A binder for this site on the SCP2 domain-containing protein has to solve two chemical problems at once. It must cover a largely helical patch of hydrophobic side chains, and it must accommodate the surrounding arginines and lysines, whose charges are costly to remove from water without a partner. The candidate is a helical minibinder of 89 residues. All structures and binding effects described here come from computation, not experiment.

Target sequence: MNSSEVMTRLPDLVNQDTALVRRGRWLSNVFLVEAGTTQFLVHVDKGRLLNVEHGPFVMPSWSFAIRASESVWQRFWQPLPAPGDNDIFALRKTGEMSVEGNLQPFMANLIYIKQVLAMPRALMER

Starting binder: MTKNEIAKELMKKIDKMSSKEREEYFNRFEKLEEYIDKLDEKEEKGKFTKVLAKLKKEVNKALDKIEKLGDMPKTDKEIKELAKKVANN

Folding the sequences together gives this model.
Amino acid sequence: MNSSEVMTRLPDLVNQDTALVRRGRWLSNVFLVEAGTTQFLVHVDKGRLLNVEHGPFVMPSWSFAIRASESVWQRFWQPLPAPGDNDIFALRKTGEMSVEGNLQPFMANLIYIKQVLAMPRALMER
Amino acid sequence: MTKNEIAKELMKKIDKMSSKEREEYFNRFEKLEEYIDKLDEKEEKGKFTKVLAKLKKEVNKALDKIEKLGDMPKTDKEIKELAKKVANN
Repeated sequence: MNSSEVMTRLPDLVNQDTALVRRGRWLSNVFLVEAGTTQFLVHVDKGRLLNVEHGPFVMPSWSFAIRASESVWQRFWQPLPAPGDNDIFALRKTGEMSVEGNLQPFMANLIYIKQVLAMPRALMER
Repeated sequence: MTKNEIAKELMKKIDKMSSKEREEYFNRFEKLEEYIDKLDEKEEKGKFTKVLAKLKKEVNKALDKIEKLGDMPKTDKEIKELAKKVANN
């Protein structure tokens, strides 16, 4: 599945997982996910994903952005990613992924954001 | 220092960790959140509606302390003690 198909499915994946929603209950925020030339705005309200908007955008706004190529996201979304491919910070270290903007909401909700971004792995399982 | 600058410094500390060290750090952080969540659920009836705003503030204080110092309790006992401190304040 490409990033657009994955991100379309993301709200349902997250919102049906009541434990995950509860983990994010302190976060209400809009953040950007970029996969190559494609951008997505993820709207979070108290841990629920209200909407994922697909680019292109006119005058968008977000708090923080997580950026990588499409191929990096495809490695990250493998059901059992290779070591280093499952870890945002390992991918940052190699320059393959970046996290930019207002870093406080990202770091304060790090486990939630990691788990939200990993939810698409369930779509890739047989 | 602003909260964004504190978060940036914590990211730099995490960037210096090995993959094994990061995994252990994140597992402890996840366990801390789970203990806080268990305490919240266990006492959710009644007294914790007033405490939800306090709990958010105290969880953010604990996360800010961890973010600033980069230190995480290493044992389950230490994690549980921090979770109780956060829940009681």

At the start, binder helix 1 lies against target Phe89, Leu103 and Met107, while helix 2 covers target Ile111 and presents acidic side chains to target Arg22, Arg23 and Arg25. Residues belong to the binder unless identified as the target's.

## Mutant 1: positions 37 and 41

Tyrosine in place of Asp37 and aspartate in place of Glu41, both in helix 2, give a predicted loss of affinity, so the start remains the running best. Position 37 trades salt bridges with target Arg22 and Arg25 for packing against target Arg23 and Trp26 and a backbone hydrogen bond. Position 41 makes little contact either way, but Glu44 also loses its salt bridge. The new packing may not repay the lost charge pairs.

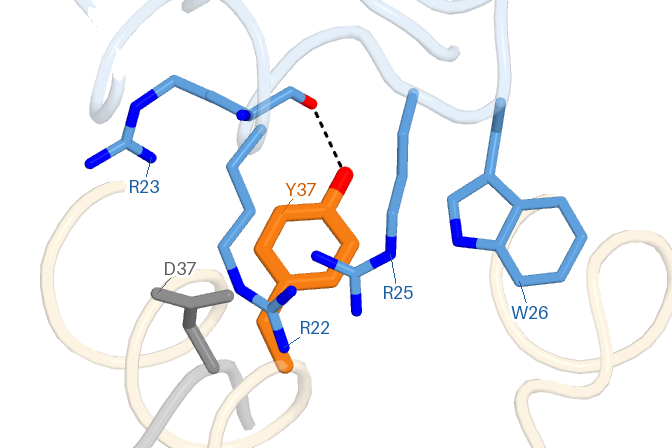
Tyrosine (orange) in place of Asp37 (gray), with target Arg22, Arg23, Arg25 and Trp26 (blue). Each close-up shows one of several predicted models, with close polar atoms joined by dashes; the discussion ignores those that don't recur across predictions.

## Mutant 2: positions 22, 30 and 52

Tryptophan in place of both Arg22 and Glu30, with valine in place of Leu52, is expected to reduce affinity sharply. Arg22 and Glu30 originally pair with target Asp87 and Arg23, respectively, while Leu52 lies outside the interface. The mutant cannot be placed reliably, so lost charges and excess bulk are only possible causes.

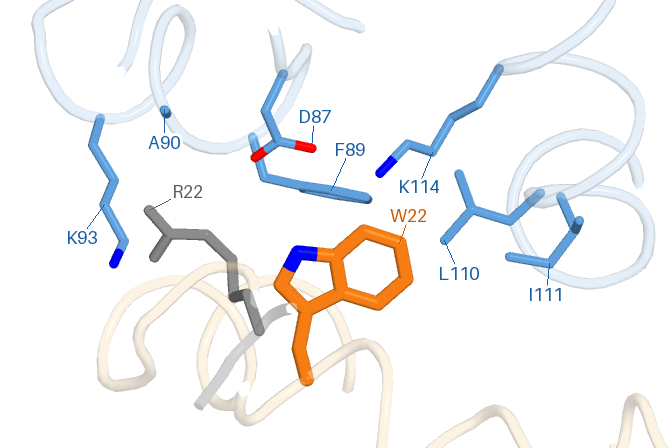
Tryptophan in place of Arg22, with target Asp87, Phe89 and Lys93.

## Mutant 3: positions 29 and 67

Arginine in place of Phe29 and phenylalanine in place of Glu67 bring a large predicted gain, and both are carried forward. Arg29, in helix 2, preserves the packing against target Ile111 and adds hydrogen bonds to the backbone of target Met107 and Ala108, whose carbonyls suit a guanidinium donor. Phe67, in helix 3, rests against the same alanine. Either mutation could contribute.

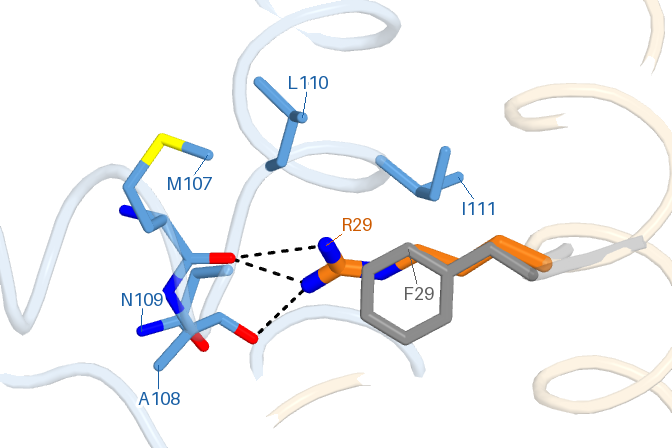
Arginine in place of Phe29, with target Met107, Ala108 and Ile111.

## Mutant 4: positions 7, 15 and 33

A large predicted loss follows from histidine in place of Ala7, tryptophan in place of Asp15 and tyrosine in place of Glu33. In the running best, Ala7 fits against target Leu103, Gln104 and Met107, Asp15 pairs with target Arg92, and Glu33 lies against target Arg23 and Ile111. Three rings may crowd these sites, but no dependable structure emerges to show it.

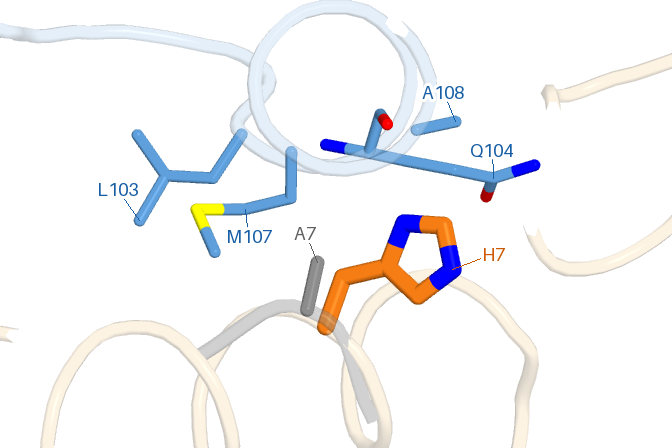
Histidine in place of Ala7, with target Leu103, Gln104 and Met107.

## Mutant 5: positions 37 and 67

Tyrosine in place of Asp37, now with glutamate in place of Phe67, is expected to enhance affinity, making this the running best. Tyr37 exchanges salt bridges for packing along target Arg22, Arg23 and Arg25, and Glu67 gives up the contact with target Ala108. These contacts do not readily explain the contrast with mutant 1, but Phe67 appears dispensable.

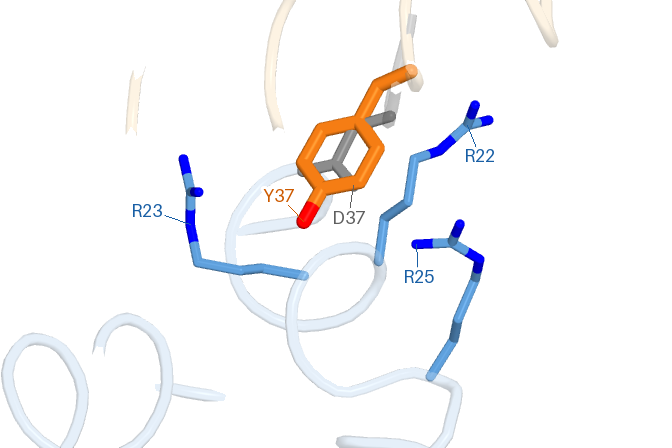
Tyrosine in place of Asp37, with target Arg22, Arg23 and Arg25.

## Mutant 6: positions 15, 17 and 29

With isoleucine in place of Asp15, aspartate in place of Met17 and tyrosine in place of Arg29, the predicted loss is large. Isoleucine cannot reproduce the salt bridge to target Arg92. The hydrogen bonds of Arg29, and that from the loop backbone at Met17 to target Lys93, may also suffer, although the modelled complex is too uncertain to tell.

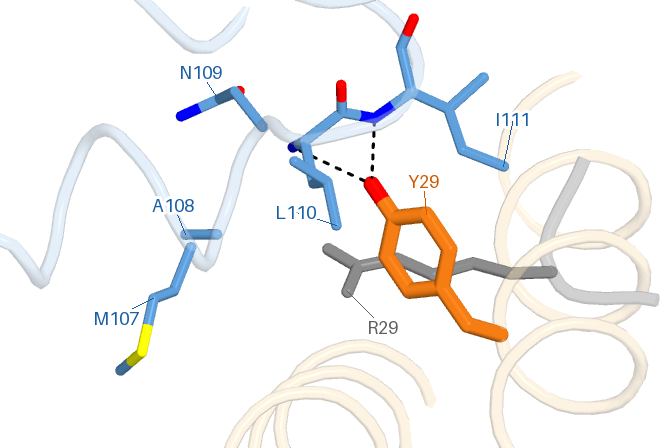
Tyrosine in place of Arg29, with target Met107, Ala108 and Ile111.

## Mutant 7: positions 4 and 7

Aspartate in place of Asn4 and valine in place of Ala7 are expected to reduce affinity. Asp4 gains a hydrogen bond to target Gln104 and Val7 keeps alanine's neighbours, but Met11 loses contact with target Arg92 and Val99. The branched valine may hold helix 1 away from the surface, though its effect is not isolated.

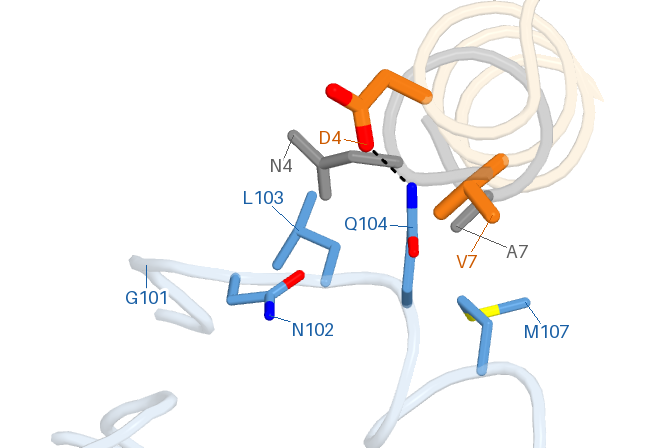
Valine in place of Ala7 and aspartate in place of Asn4, with target Leu103, Gln104 and Met107.

## Mutant 8: positions 7 and 29

Phenylalanine in place of Ala7 and tyrosine in place of Arg29 produce a large predicted loss. Both rings retain their predecessors' contacts, including the hydrogen bonds at position 29. Elsewhere, Asn4 gains contacts, Lys3 leaves target Gln104, and the backbones of Asp15 and Met17 release target Lys93. This pattern suggests that helix 1 shifts to accommodate the added bulk.

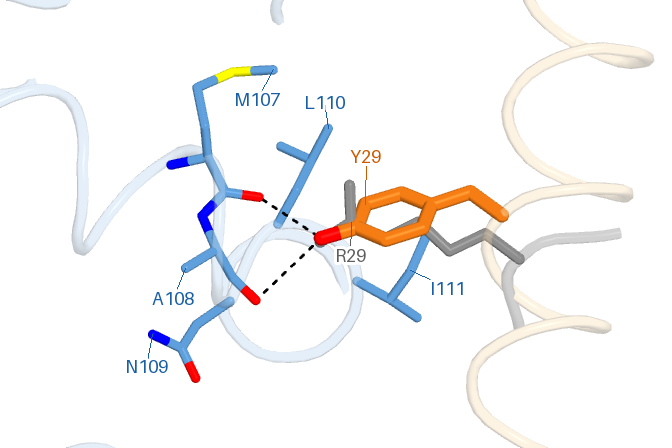
Tyrosine in place of Arg29, with target Met107 through Ile111.

## Mutant 9: positions 25 and 26

Methionine in place of Tyr25 and asparagine in place of Phe26 are expected to reduce affinity greatly. Tyr25 only grazes the target, whereas Phe26 extends from helix 2 to target Phe89, Leu110, Ile111 and Lys114. A small amide is a poor substitute in such nonpolar surroundings and is the likelier cause, though no reliable bound structure is available.

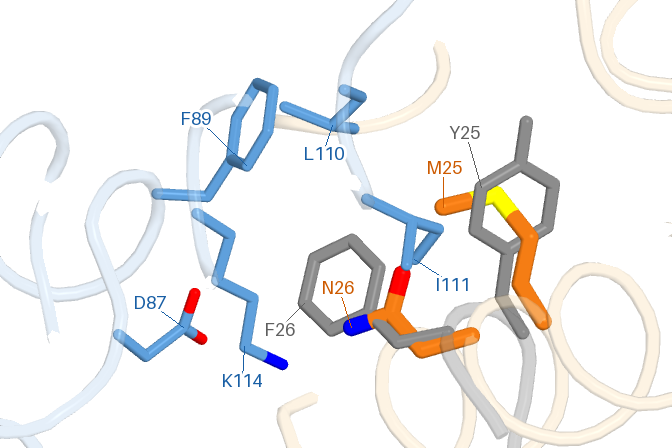
Asparagine in place of Phe26 and methionine in place of Tyr25, with target Phe89, Leu110 and Ile111.

## Mutant 10: positions 34 and 36

Aspartate in place of Glu34 and glutamine in place of Ile36 yield a predicted gain, and both join the running best. Asp34 maintains the salt bridge to target Arg23, and Gln36, like isoleucine, merely brushes target Arg25. The unchanged contacts leave the gain unexplained, although a shorter acid might sacrifice less flexibility on pairing.

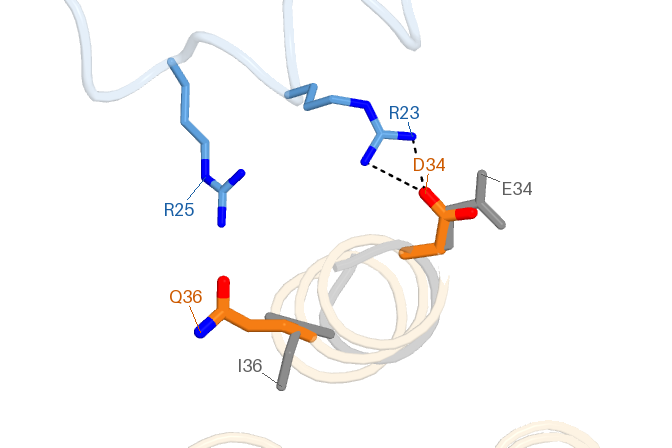
Aspartate in place of Glu34 and glutamine in place of Ile36, with target Arg23 and Arg25.

## Mutant 11: positions 29 and 30

For methionine in place of Arg29 and threonine in place of Glu30, the result is a large predicted loss. Both still touch target Ile111. However, position 29 loses its hydrogen bonds to the target backbone, and position 30 its polar links to target Arg23 and Gln115. Packing alone seems insufficient here.

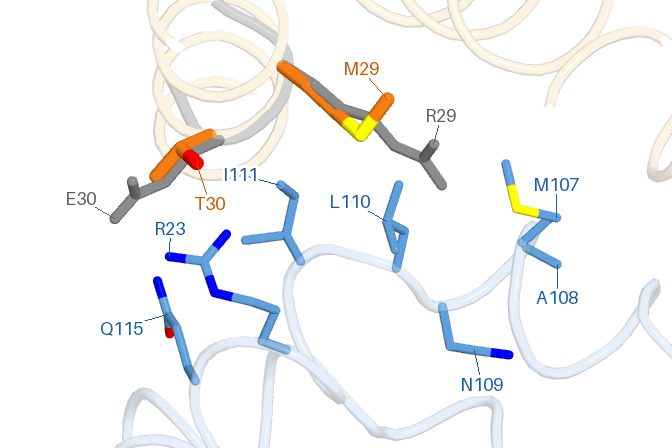
Methionine in place of Arg29 and threonine in place of Glu30, with target Arg23, Met107, Ala108, Ile111 and Gln115.

## Mutant 12: positions 19, 35 and 37

Aspartate in place of Ser19, isoleucine in place of Tyr35 and aspartate in place of Tyr37 are expected to enhance affinity, and all three are kept. Asp37 stays against target Arg22 and recovers a salt bridge to target Arg25. That pairing is a plausible cause, but positions 19 and 35, which have no persistent target contact, could act through helix 2 itself.

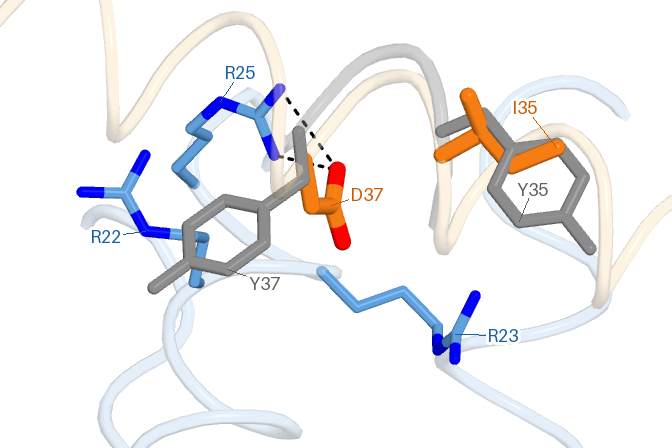
Aspartate in place of Tyr37 and isoleucine in place of Tyr35, with target Arg22, Arg23 and Arg25.

## Mutant 13: positions 26 and 37

Tyrosine in place of Phe26 and lysine in place of Asp37 leave predicted affinity essentially unchanged, and the running best stands. Tyr26 retains most of the ring's packing and hydrogen-bonds to target Asp87. Lys37 forfeits a salt bridge and approaches the like charge of target Arg23, but bonds to the backbone of target Ala19. These effects may offset one another.

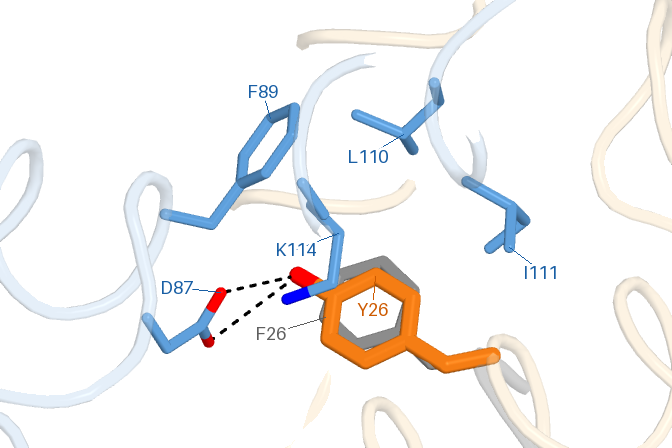
Tyrosine in place of Phe26, with target Asp87, Phe89, Leu110 and Ile111.

## Mutant 14: positions 14, 22 and 30

Leucine in place of Ile14, glutamine in place of Arg22 and lysine in place of Glu30 are predicted to be roughly neutral and are not retained. Leu14 still covers target Phe89. Gln22 loses the salt bridge to target Asp87, and Lys30 the hydrogen bond to target Gln115. A new pairing of Asp19 with target Lys93 may compensate.

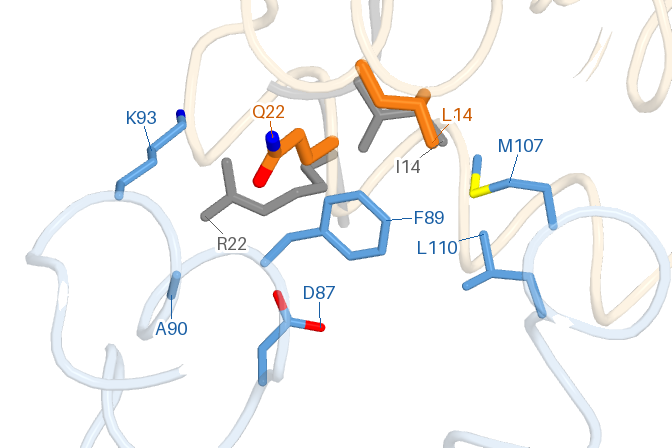
Glutamine in place of Arg22 and leucine in place of Ile14, with target Asp87, Phe89 and Lys93.

## Mutant 15: positions 15, 33 and 44

A predicted loss accompanies glutamate in place of Asp15, valine in place of Glu33 and aspartate in place of Glu44. Both exchanged acids keep their salt bridges, but Val33 neither pairs with target Arg23 nor reaches target Ile111. Hydrogen bonds to target Lys93 and Ala108 also disappear, and new contacts elsewhere apparently fail to make up the difference.

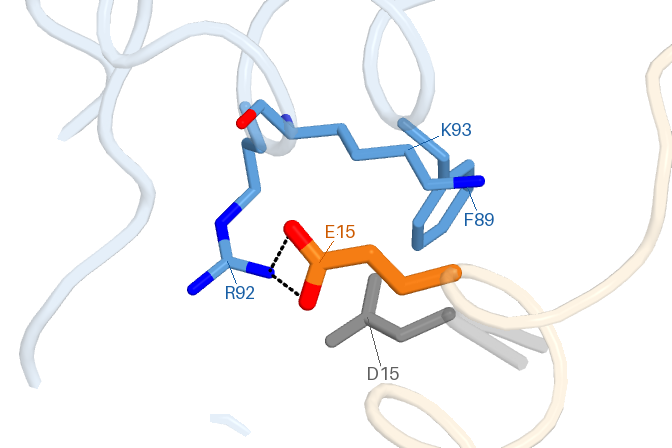
Glutamate in place of Asp15, with target Phe89, Arg92 and Lys93.

## Mutant 16: positions 14 and 22

Leucine in place of Ile14 and glutamine in place of Arg22 give no appreciable predicted change, so neither is adopted. Again the salt bridge to target Asp87 vanishes while Asp19 pairs with target Lys93. Mutant 14 differs only by Lys30 and fares similarly, suggesting that the charge there matters little. The loss in mutant 11 may therefore owe more to removing Arg29.

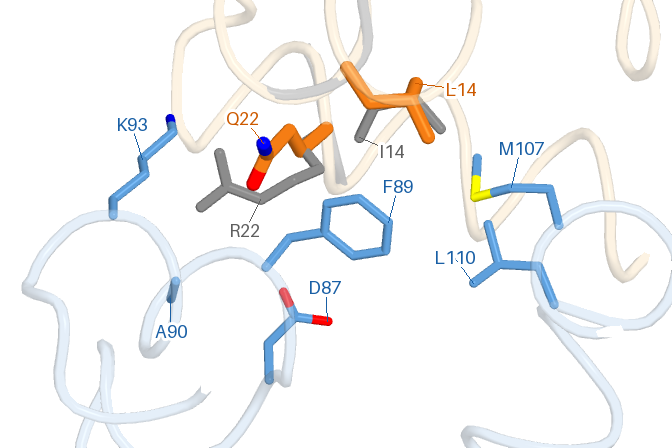
Glutamine in place of Arg22 and leucine in place of Ile14, with target Asp87, Phe89, Ala90 and Lys93.

## The resulting design

Mutant 12 is the best overall, with a large predicted gain over the start. It differs by Asp19, Arg29, Asp34, Ile35 and Gln36.

Final binder: MTKNEIAKELMKKIDKMSDKEREEYFNRREKLEDIQDKLDEKEEKGKFTKVLAKLKKEVNKALDKIEKLGDMPKTDKEIKELAKKVANN

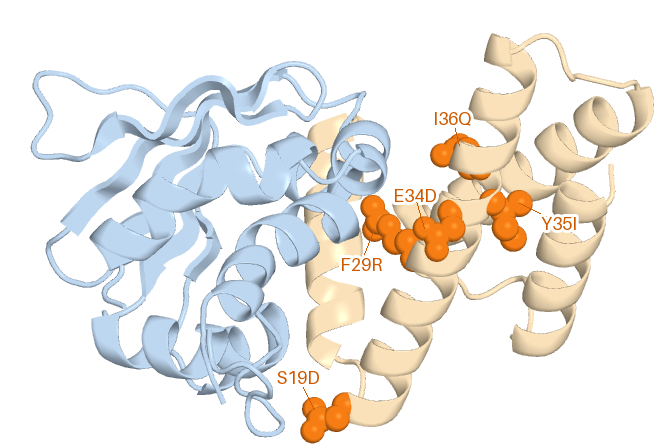
The final complex, with the target in pale blue, the binder in pale orange and side chains that differ from the start as orange spheres.

The predictions favor a hydrophobic centre, with Leu10, Met11 and an aliphatic residue at position 14 covering the patch formed by target Phe89, Leu103 and Met107. They also favor a small alanine at position 7, an aromatic ring at 26, and arginine at 29 to bond with the target backbone. At the margins, the preferred design pairs Asp15 with target Arg92 and sets acids at 33, 34, 37, 40 and 44 against target Arg22, Arg23 and Arg25. Position 37 accepts other chemistry in some combinations, as do 22 and 30.

Because the mutations come in groups, individual preferences remain inferences. With that limit, the predictions argue against enlarging position 7, putting a small polar residue at 26, replacing Arg29, introducing tryptophans at 22 and 30, or exchanging the acids at 15 and 33 for hydrophobic side chains.